# Tuning a minibinder against shikimate kinase

The target, a bacterial shikimate kinase: MARENVVLTGFMGTGKTAVGRRLASRLKMAFLDTDDMVEEATGLTIPEIFRKFGEERFRLEERRAVAWAAAARKCVIATGGGVVLNPENVKRLRENGYIVLLEARPEVIAGRVGGAGGRPLLNGKGDLVKRIAALLDARAPYYRDCDLRIDTSDITADETVTRIIRFLQEQGWVCEGSCGCGFSAG

The starting binder, 68 residues long: GLSPREKYYLLVPKQMEVKPKILVIENHGGDPKELKRLKKQYREGKKRNAILIKETEEEDARKKKRNQ

Co-folded model of the target and the binder:
């Protein structure tokens, strides 16, 4: 059973959306984001789901989104931050997908998530960097279960995509015809 | 009858499956009539979700008021 999906895991601010959309375009594949799937299906934002129906309801809908995404063919799947914390989610995603962890240094993440227009504010953001580092440490064991790790701190989304495609080629990945990756299907 | 909350819970799984099916057809090809049907289903499901969310909130508010 050949793996046809590429799954992006990682903390917010590591580039999952930007990399995922570019990768999907290059491979001529659909792009799915499990958080977007939950919000679109429920008609509510994730904070609204927590408020109105509770965290348990959100986790149920998240598992449903993962099950649907994992069963899809030829998709790039960006995952929400809590997806890796449930081993059944990872098991489903790995059955038909390569799991690619996108990483970045805590200060880089802080700049990406908090940095709009705020250079003076970044001088006072020492607490944000420490909070991000603590969350990354707590989640590290769950993220380690992956097929490829890429530190995105100092490279572009395009370079990240190029590295992912090289990895896929090393695994025997074959694109059909006009997939946009620059390789012909066999 | 089912409450607005129960109807909403039944609708969400159906709505969850539609978007991936649309994206697969758009990216890999498929029956254009099925694509049109799925897009219509998706739009109508969004409208129904909005109604059921509002009705659920109204029901919850009535229950909270009666329990006070």
């Amino acid at each position: 059973m050949a793996r046809e999906n590429v799954v992006l895991t990682g903390f917010m601010g590591t580039g999952k959306t930007a990399v995922g959309r570019r990768l999907a375009s290059r491979l001529k594949m659909a792009f799915l984001d499990t958080d977007d799937m939950v919000e679109e299906a429920t008609g509510l934002t994730i904070p609204e789901i927590f408020r109105k129906f509770g965290e348990e309801r959100f986790r149920l809908e998240e598992r449903r989104a993962v099950a649907w995404a994992a069963a899809a063919r030829k998709c790039v799947i960006a995952t929400g931050g809590g997806v890796v914390l449930n081993p059944e989610n990872v098991k489903r995603l790995r059955e038909n997908g390569y799991i690619v962890l996108l990483e970045a240094r805590p200060e880089v993440i802080a700049g990406r998530v908090g940095g709009a227009g705020g250079r003076p504010l970044l001088n006072g953001k020492g607490d944000l960097v420490k909070r991000i580092a603590a969350l990354l440490d707590a989640r590290a064991p769950y993220y380690r279960d992956c097929d490829l790790r890429i530190d995105t701190s100092d490279i572009t989304a395009d370079e990240t995509v190029t590295r992912i495609i090289r990895f896929l080629q090393e695994q025997g990945w074959v694109c059909e015809g006009s997939c946009g990756c620059g390789f012909s299907a066999g | 009858g089912l409450s607005p909350r129960e109807k909403y819970y039944l609708l969400v799984p159906k709505q969850m499956e539609v978007k991936p099916k649309i994206l697969v057809i758009e990216n890999h090809g498929g029956d254009p009539k099925e694509l049109k049907r799925l897009k219509k289903q998706y739009r109508e499901g969004k409208k129904r979700n909005a109604i059921l969310i509002k009705e659920t909130e109204e029901e919850d508010a009535r229950k909270k008021k009666r329990n006070q």

The site is mostly helical, taking in target residues M37 to T42, K52, F53 and the face running from R57 to W68, with a strand at A30 to L32 alongside. The binder's first helix makes most of the contacts, and its second adds the rest. Every structure and outcome here is a computed prediction, and none comes from an assay.

## 1. Y9I+E17R

Binder Y9 rests on target F53 and R57, and binder E17 on target W68. Does Y9I+E17R favour binding or disfavour it?

The prediction strongly disfavours it, so the start remains the parent sequence, the running best on which edits are made. No reliable pose emerges, and either edit could be responsible.

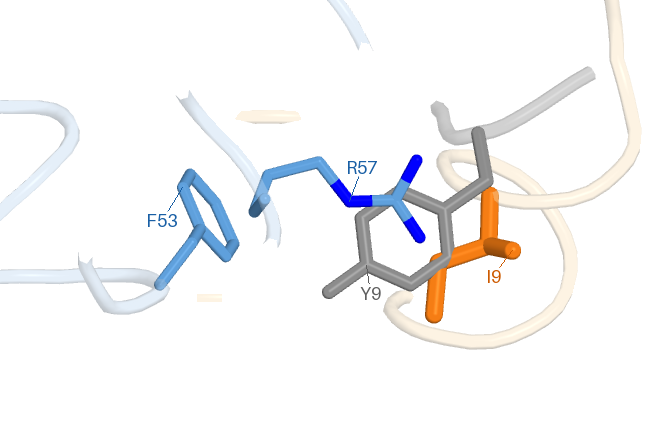
Y9I laid onto the parent's pose, with the old side chain gray, the new one orange, and target F53 and R57 blue. Only one of the repeated predictions is pictured each time, with dashes for its possible hydrogen bonds; the text goes by what most predictions agree on, which may be fewer bonds.

## 2. Y8F

Binder Y8 touches target T42 and F53 and hydrogen-bonds to the T42 backbone. Is Y8F harmful or helpful to the complex?

Neither; it is predicted to be roughly neutral, and Y8 stays. Phenylalanine keeps the packing but loses the hydrogen bond, suggesting that the hydroxyl adds little.

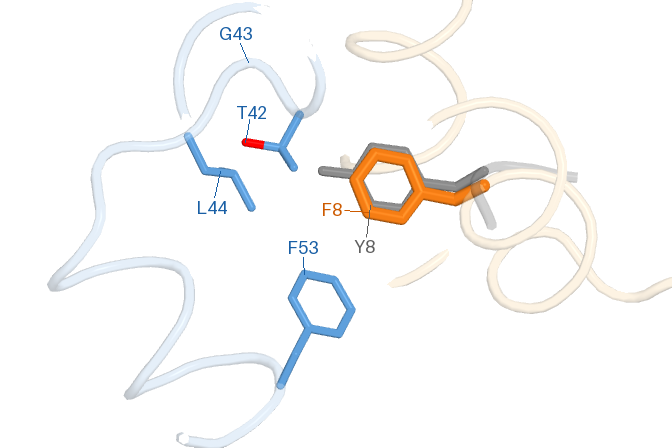
Y8F beside target T42, G43, L44 and F53.

## 3. L23F

Binder L23 only grazes target A30, F31 and L32. Would L23F compromise the binder's hold?

Unlikely; the hold is predicted to tighten, and L23F joins the parent sequence. The ring meets target A30, L32 and C75, probably filling nonpolar space that leucine scarcely reaches. Binder P20 also gains contact with target W68, while binder N27 leaves target A30.

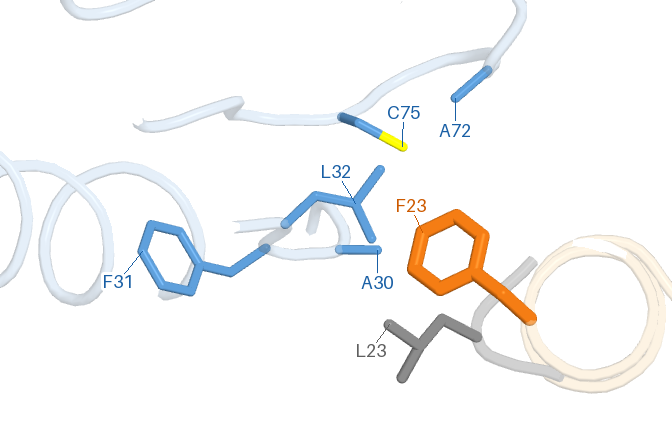
L23F with target A30, F31, L32, A72 and C75.

## 4. K19Y

Binder K19 sits at the edge of contact with target E40. How would affinity compare in a mutant differing only by K19Y?

Predicted affinity is comparable, and the edit is set aside. Tyrosine lies against target M37 and E40, but that packing may only offset the loss of a positive charge near the glutamate.

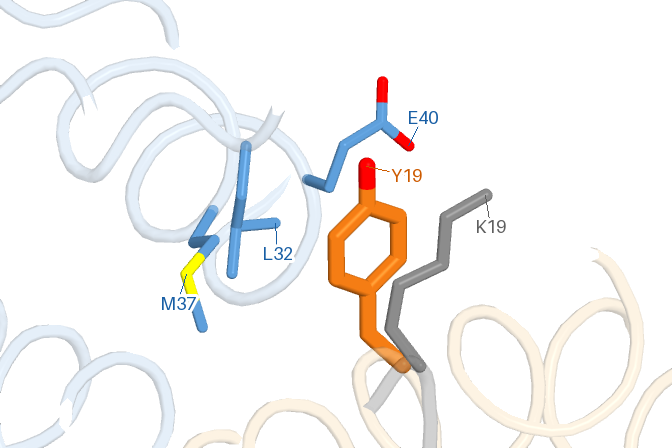
K19Y near target L32, M37 and E40.

## 5. R5Q+V12S

Binder R5 leans on target F53, and binder V12 on target A41 and T42. Does R5Q+V12S favour binding or disfavour it?

It heavily disfavours predicted binding and is dropped. The mutant cannot be placed with confidence. A small, polar serine may weaken the packing at position 12, though its effect cannot be separated from that of R5Q.

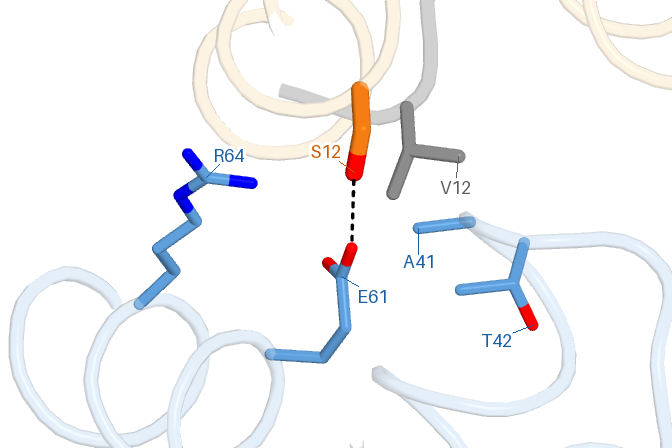
V12S with target A41, T42, E61 and R64.

## 6. K19R+Y42F

Binder K19 and Y42, one on each helix, both skim target E40. Is K19R+Y42F harmful or helpful to the complex?

Helpful, by prediction, and both edits carry forward. Arginine forms a salt bridge with E40, and phenylalanine settles against the same residue. Charge pairing and packing may both contribute, but neither edit is tried alone.

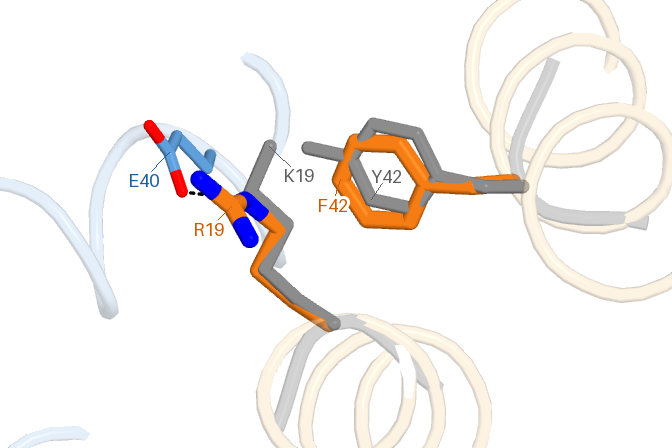
K19R+Y42F around target E40.

## 7. L10A

Binder L10, on the first helix, makes no lasting contact with the target. Would L10A compromise the hold?

Unlikely; the modelled hold stays about the same, and L10 is retained. Alanine makes no steady contact either, as befits a position outside the interface.

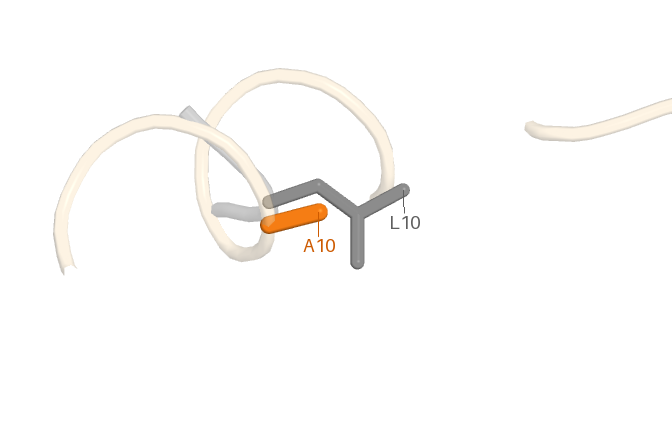
L10A, with no target residue near enough to draw.

## 8. M16L+I53Y

Binder M16 nestles among target M37, V38, A41, R64, A65 and W68, while binder I53 touches target L44. How would affinity compare with M16L+I53Y?

Predicted affinity is far lower, so the parent sequence stands. Leucine loses target V38 and W68, and binder V12 loses target A41, although tyrosine keeps L44 and adds target K52. A branched leucine may not reach as deeply as flexible methionine, but I53Y could share the blame.

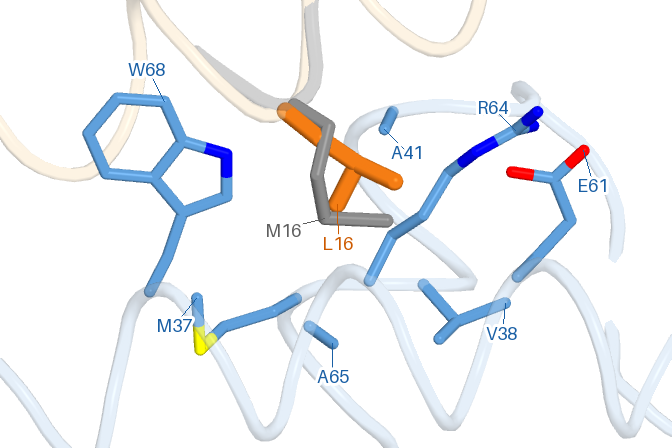
M16L among target M37, V38, A41, R64, A65 and W68.

## 9. N49Q

Binder N49, on the second helix, hydrogen-bonds to the backbone of target A41. Does N49Q favour binding or disfavour it?

Neither, it seems from the prediction, and N49 stays. The longer amide preserves the bond and touches target T42. Binder V12 and M16 lose target A41 and V38 respectively, perhaps cancelling any gain.

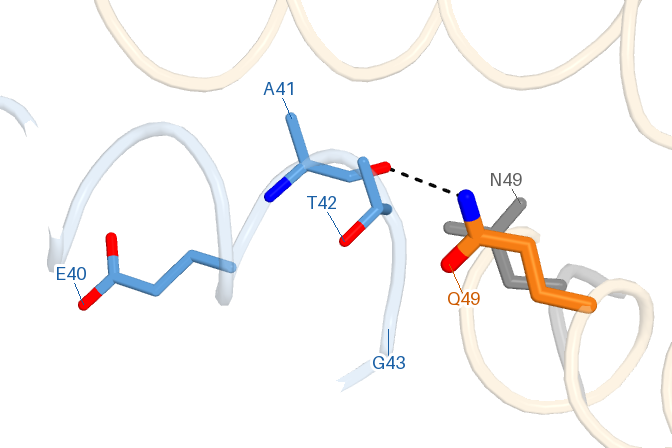
N49Q beside target E40, A41, T42 and G43.

## 10. E57W

Binder E57 forms a salt bridge with target K52. Is E57W harmful or helpful to the complex?

It is predicted to be very harmful and is discarded. Tryptophan lies against target T42, F53, R57 and E61, but the salt bridge disappears and the binder shifts. Binder R5 and Y8 both leave target F53, and R5 approaches the like-charged target R57. The bulky ring appears to make its contacts at the expense of the existing fit.

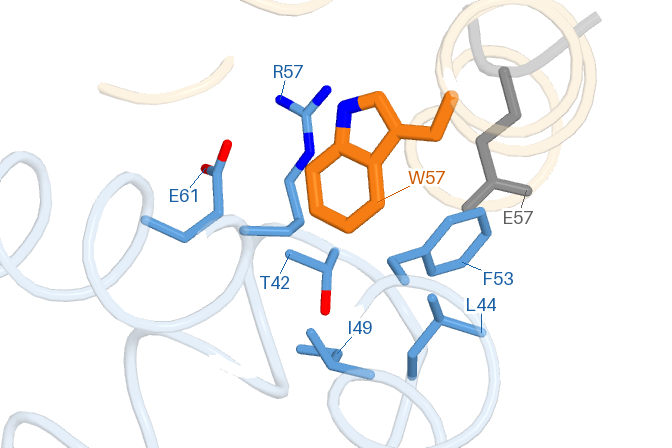
E57W, with the old binder laid onto the new pose, near target T42, F53, R57 and E61.

## 11. E17Q+N27F

Binder E17 touches target W68, and binder N27 touches target A30. Would E17Q+N27F compromise the hold?

Yes, severely, according to the prediction, so neither edit is kept. Glutamine still meets W68, and phenylalanine covers target K28, M29 and A30, while binder F23 loses A30. Competition between the rings or the missing charge might matter, but the contacts do not clearly explain so large a drop.

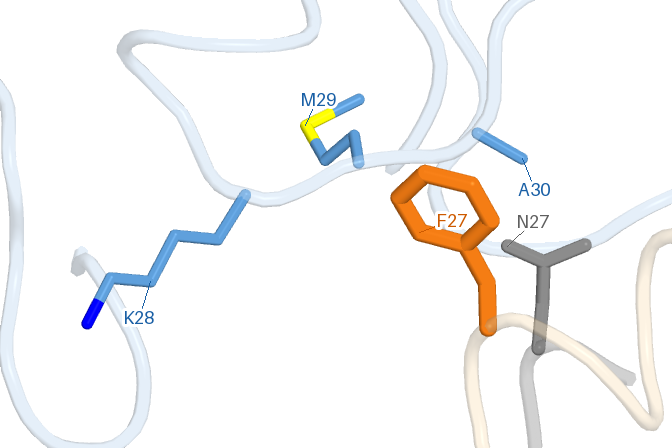
N27F beside target K28, M29 and A30.

## 12. V12K+F42N

Binder V12 sits against target A41 and T42, and binder F42 against target E40. How would a mutant carrying V12K+F42N compare in affinity?

Its computed affinity is much lower, and the parent sequence is unchanged. No dependable pose is found. A long, charged lysine plausibly fits poorly in valine's place, though this pair alone cannot establish that.

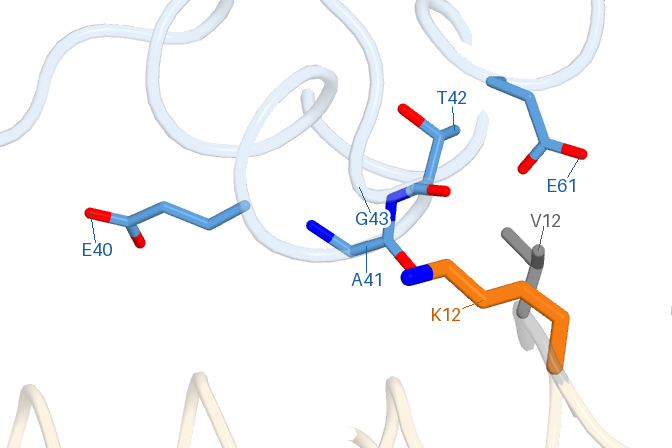
V12K laid onto the parent's pose, near target E40, A41, T42 and E61.

## 13. H28F

Binder H28 only brushes target R73. Does H28F favour binding or disfavour it?

Apparently neither; predicted binding hardly changes, and H28 remains. Phenylalanine reaches target A30, G180 and C181, contacts that may be too peripheral to matter.

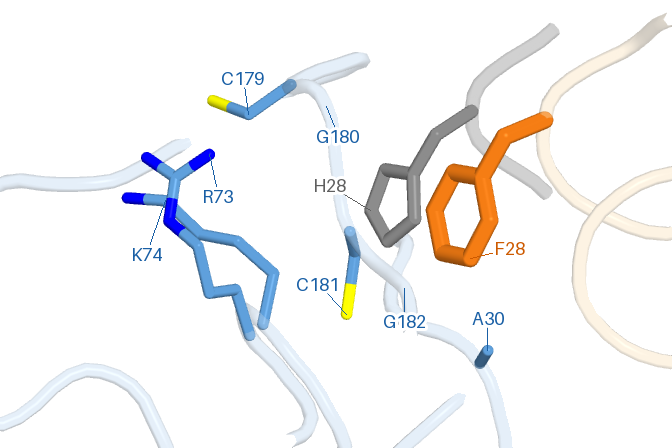
H28F with target A30, R73, K74, G180 and C181.

## 14. Y8V

Binder Y8 sets its ring against target T42 and F53 and bonds to the T42 backbone. Is Y8V harmful or helpful to the complex?

Very harmful in the prediction, so Y8 stays. Valine keeps only target F53, and binder Y9 loses its own contact with that residue. Since Y8F tolerates losing the hydrogen bond, the missing ring is the likelier cause.

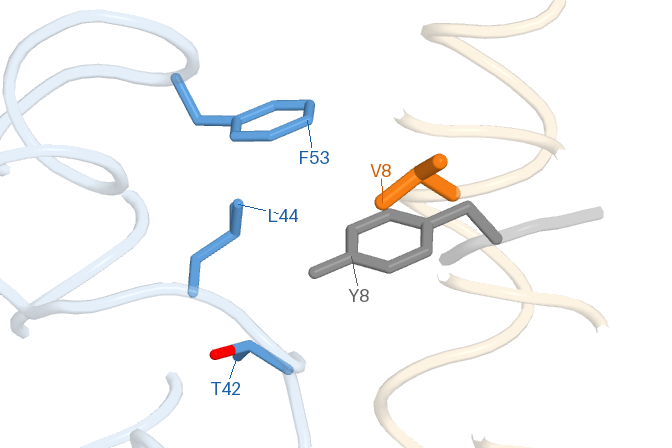
Y8V beside target T42, L44 and F53.

## 15. P20F

Binder P20, within the first helix, touches target W68. Would P20F compromise the hold?

Unlikely; the hold is predicted to tighten greatly, and P20F enters the parent sequence. Phenylalanine keeps W68 and adds target L32 and A72, probably filling a hydrophobic patch between strand and helix. Replacing proline may also steady the binder's helix.

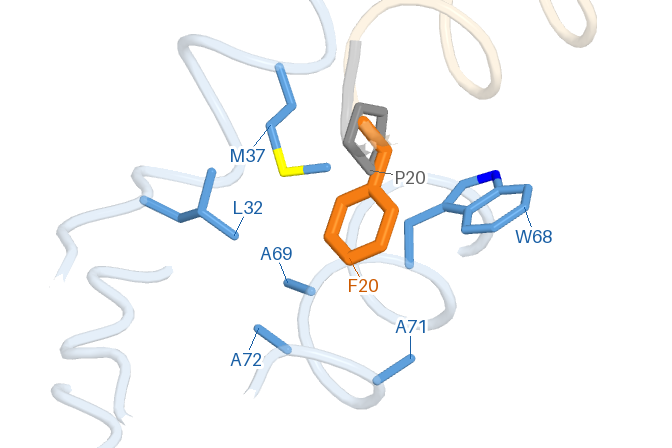
P20F among target L32, M37, W68 and A72.

## 16. F42N

Binder F42 rests against target E40. How would affinity compare with F42N as the only edit?

Expected affinity is roughly unchanged, and F42 is retained. Asparagine has no stable target contact, so this packing seems dispensable. That points to V12K in mutant 12 and hints at K19R in mutant 6, although the parent sequences differ.

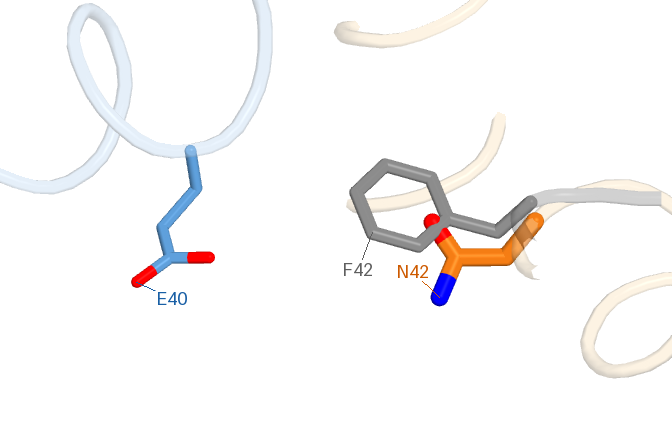
F42N near target E40.

## 17. Y9E

Binder Y9 lies against target F53 and R57. Does Y9E favour binding or disfavour it?

Neither, the prediction suggests, and Y9 stays. Glutamate gives up F53 but keeps R57 and forms a salt bridge with it. That may compensate for the lost ring, which the isoleucine of mutant 1 cannot do by charge.

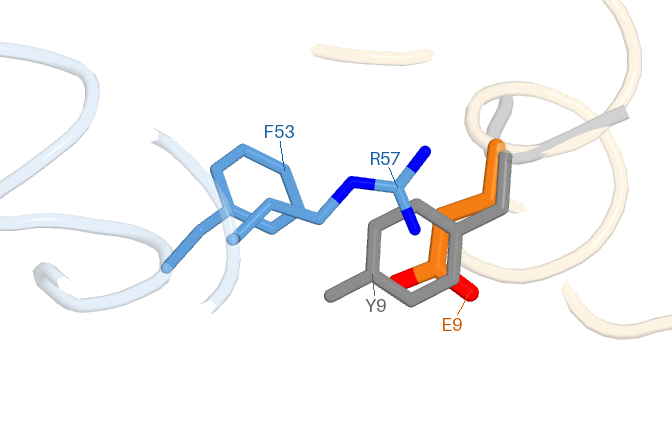
Y9E beside target F53 and R57.

## What does this target want from a binder?

The best design carries K19R+P20F+L23F+Y42F. It is predicted to bind far better than the start, and its interface is modelled with confidence.

Its sequence: GLSPREKYYLLVPKQMEVRFKIFVIENHGGDPKELKRLKKQFREGKKRNAILIKETEEEDARKKKRNQ

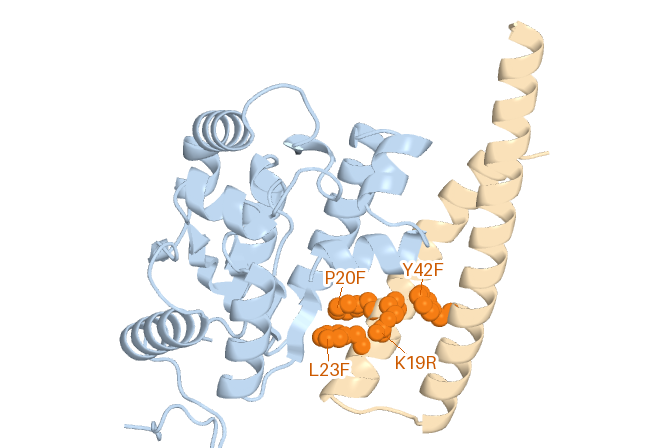
The whole final complex, with the target pale blue, the binder pale orange, and side chains that differ from the start as orange spheres.

The predictions favour phenylalanines at binder positions 20 and 23, covering the nonpolar surface of target A30, L32, W68 and A72, and an aromatic ring at position 8 against target T42 and F53. They also favour complementary charges, with binder E57 facing target K52 and, probably, binder R19 facing target E40. Paired edits suggest, less firmly, keeping a compact valine at 12, a flexible methionine at 16 and glutamate at 17.

Binder positions 10, 28, 42 and 49 tolerate the single edits tried, and position 9 accepts tyrosine or glutamate beside target R57. The predictions argue against shrinking position 8, putting a bulky ring at 57 and, more tentatively, making position 12 polar or charged. Added bulk appears to pay where it fills nonpolar space while leaving the main contacts in place.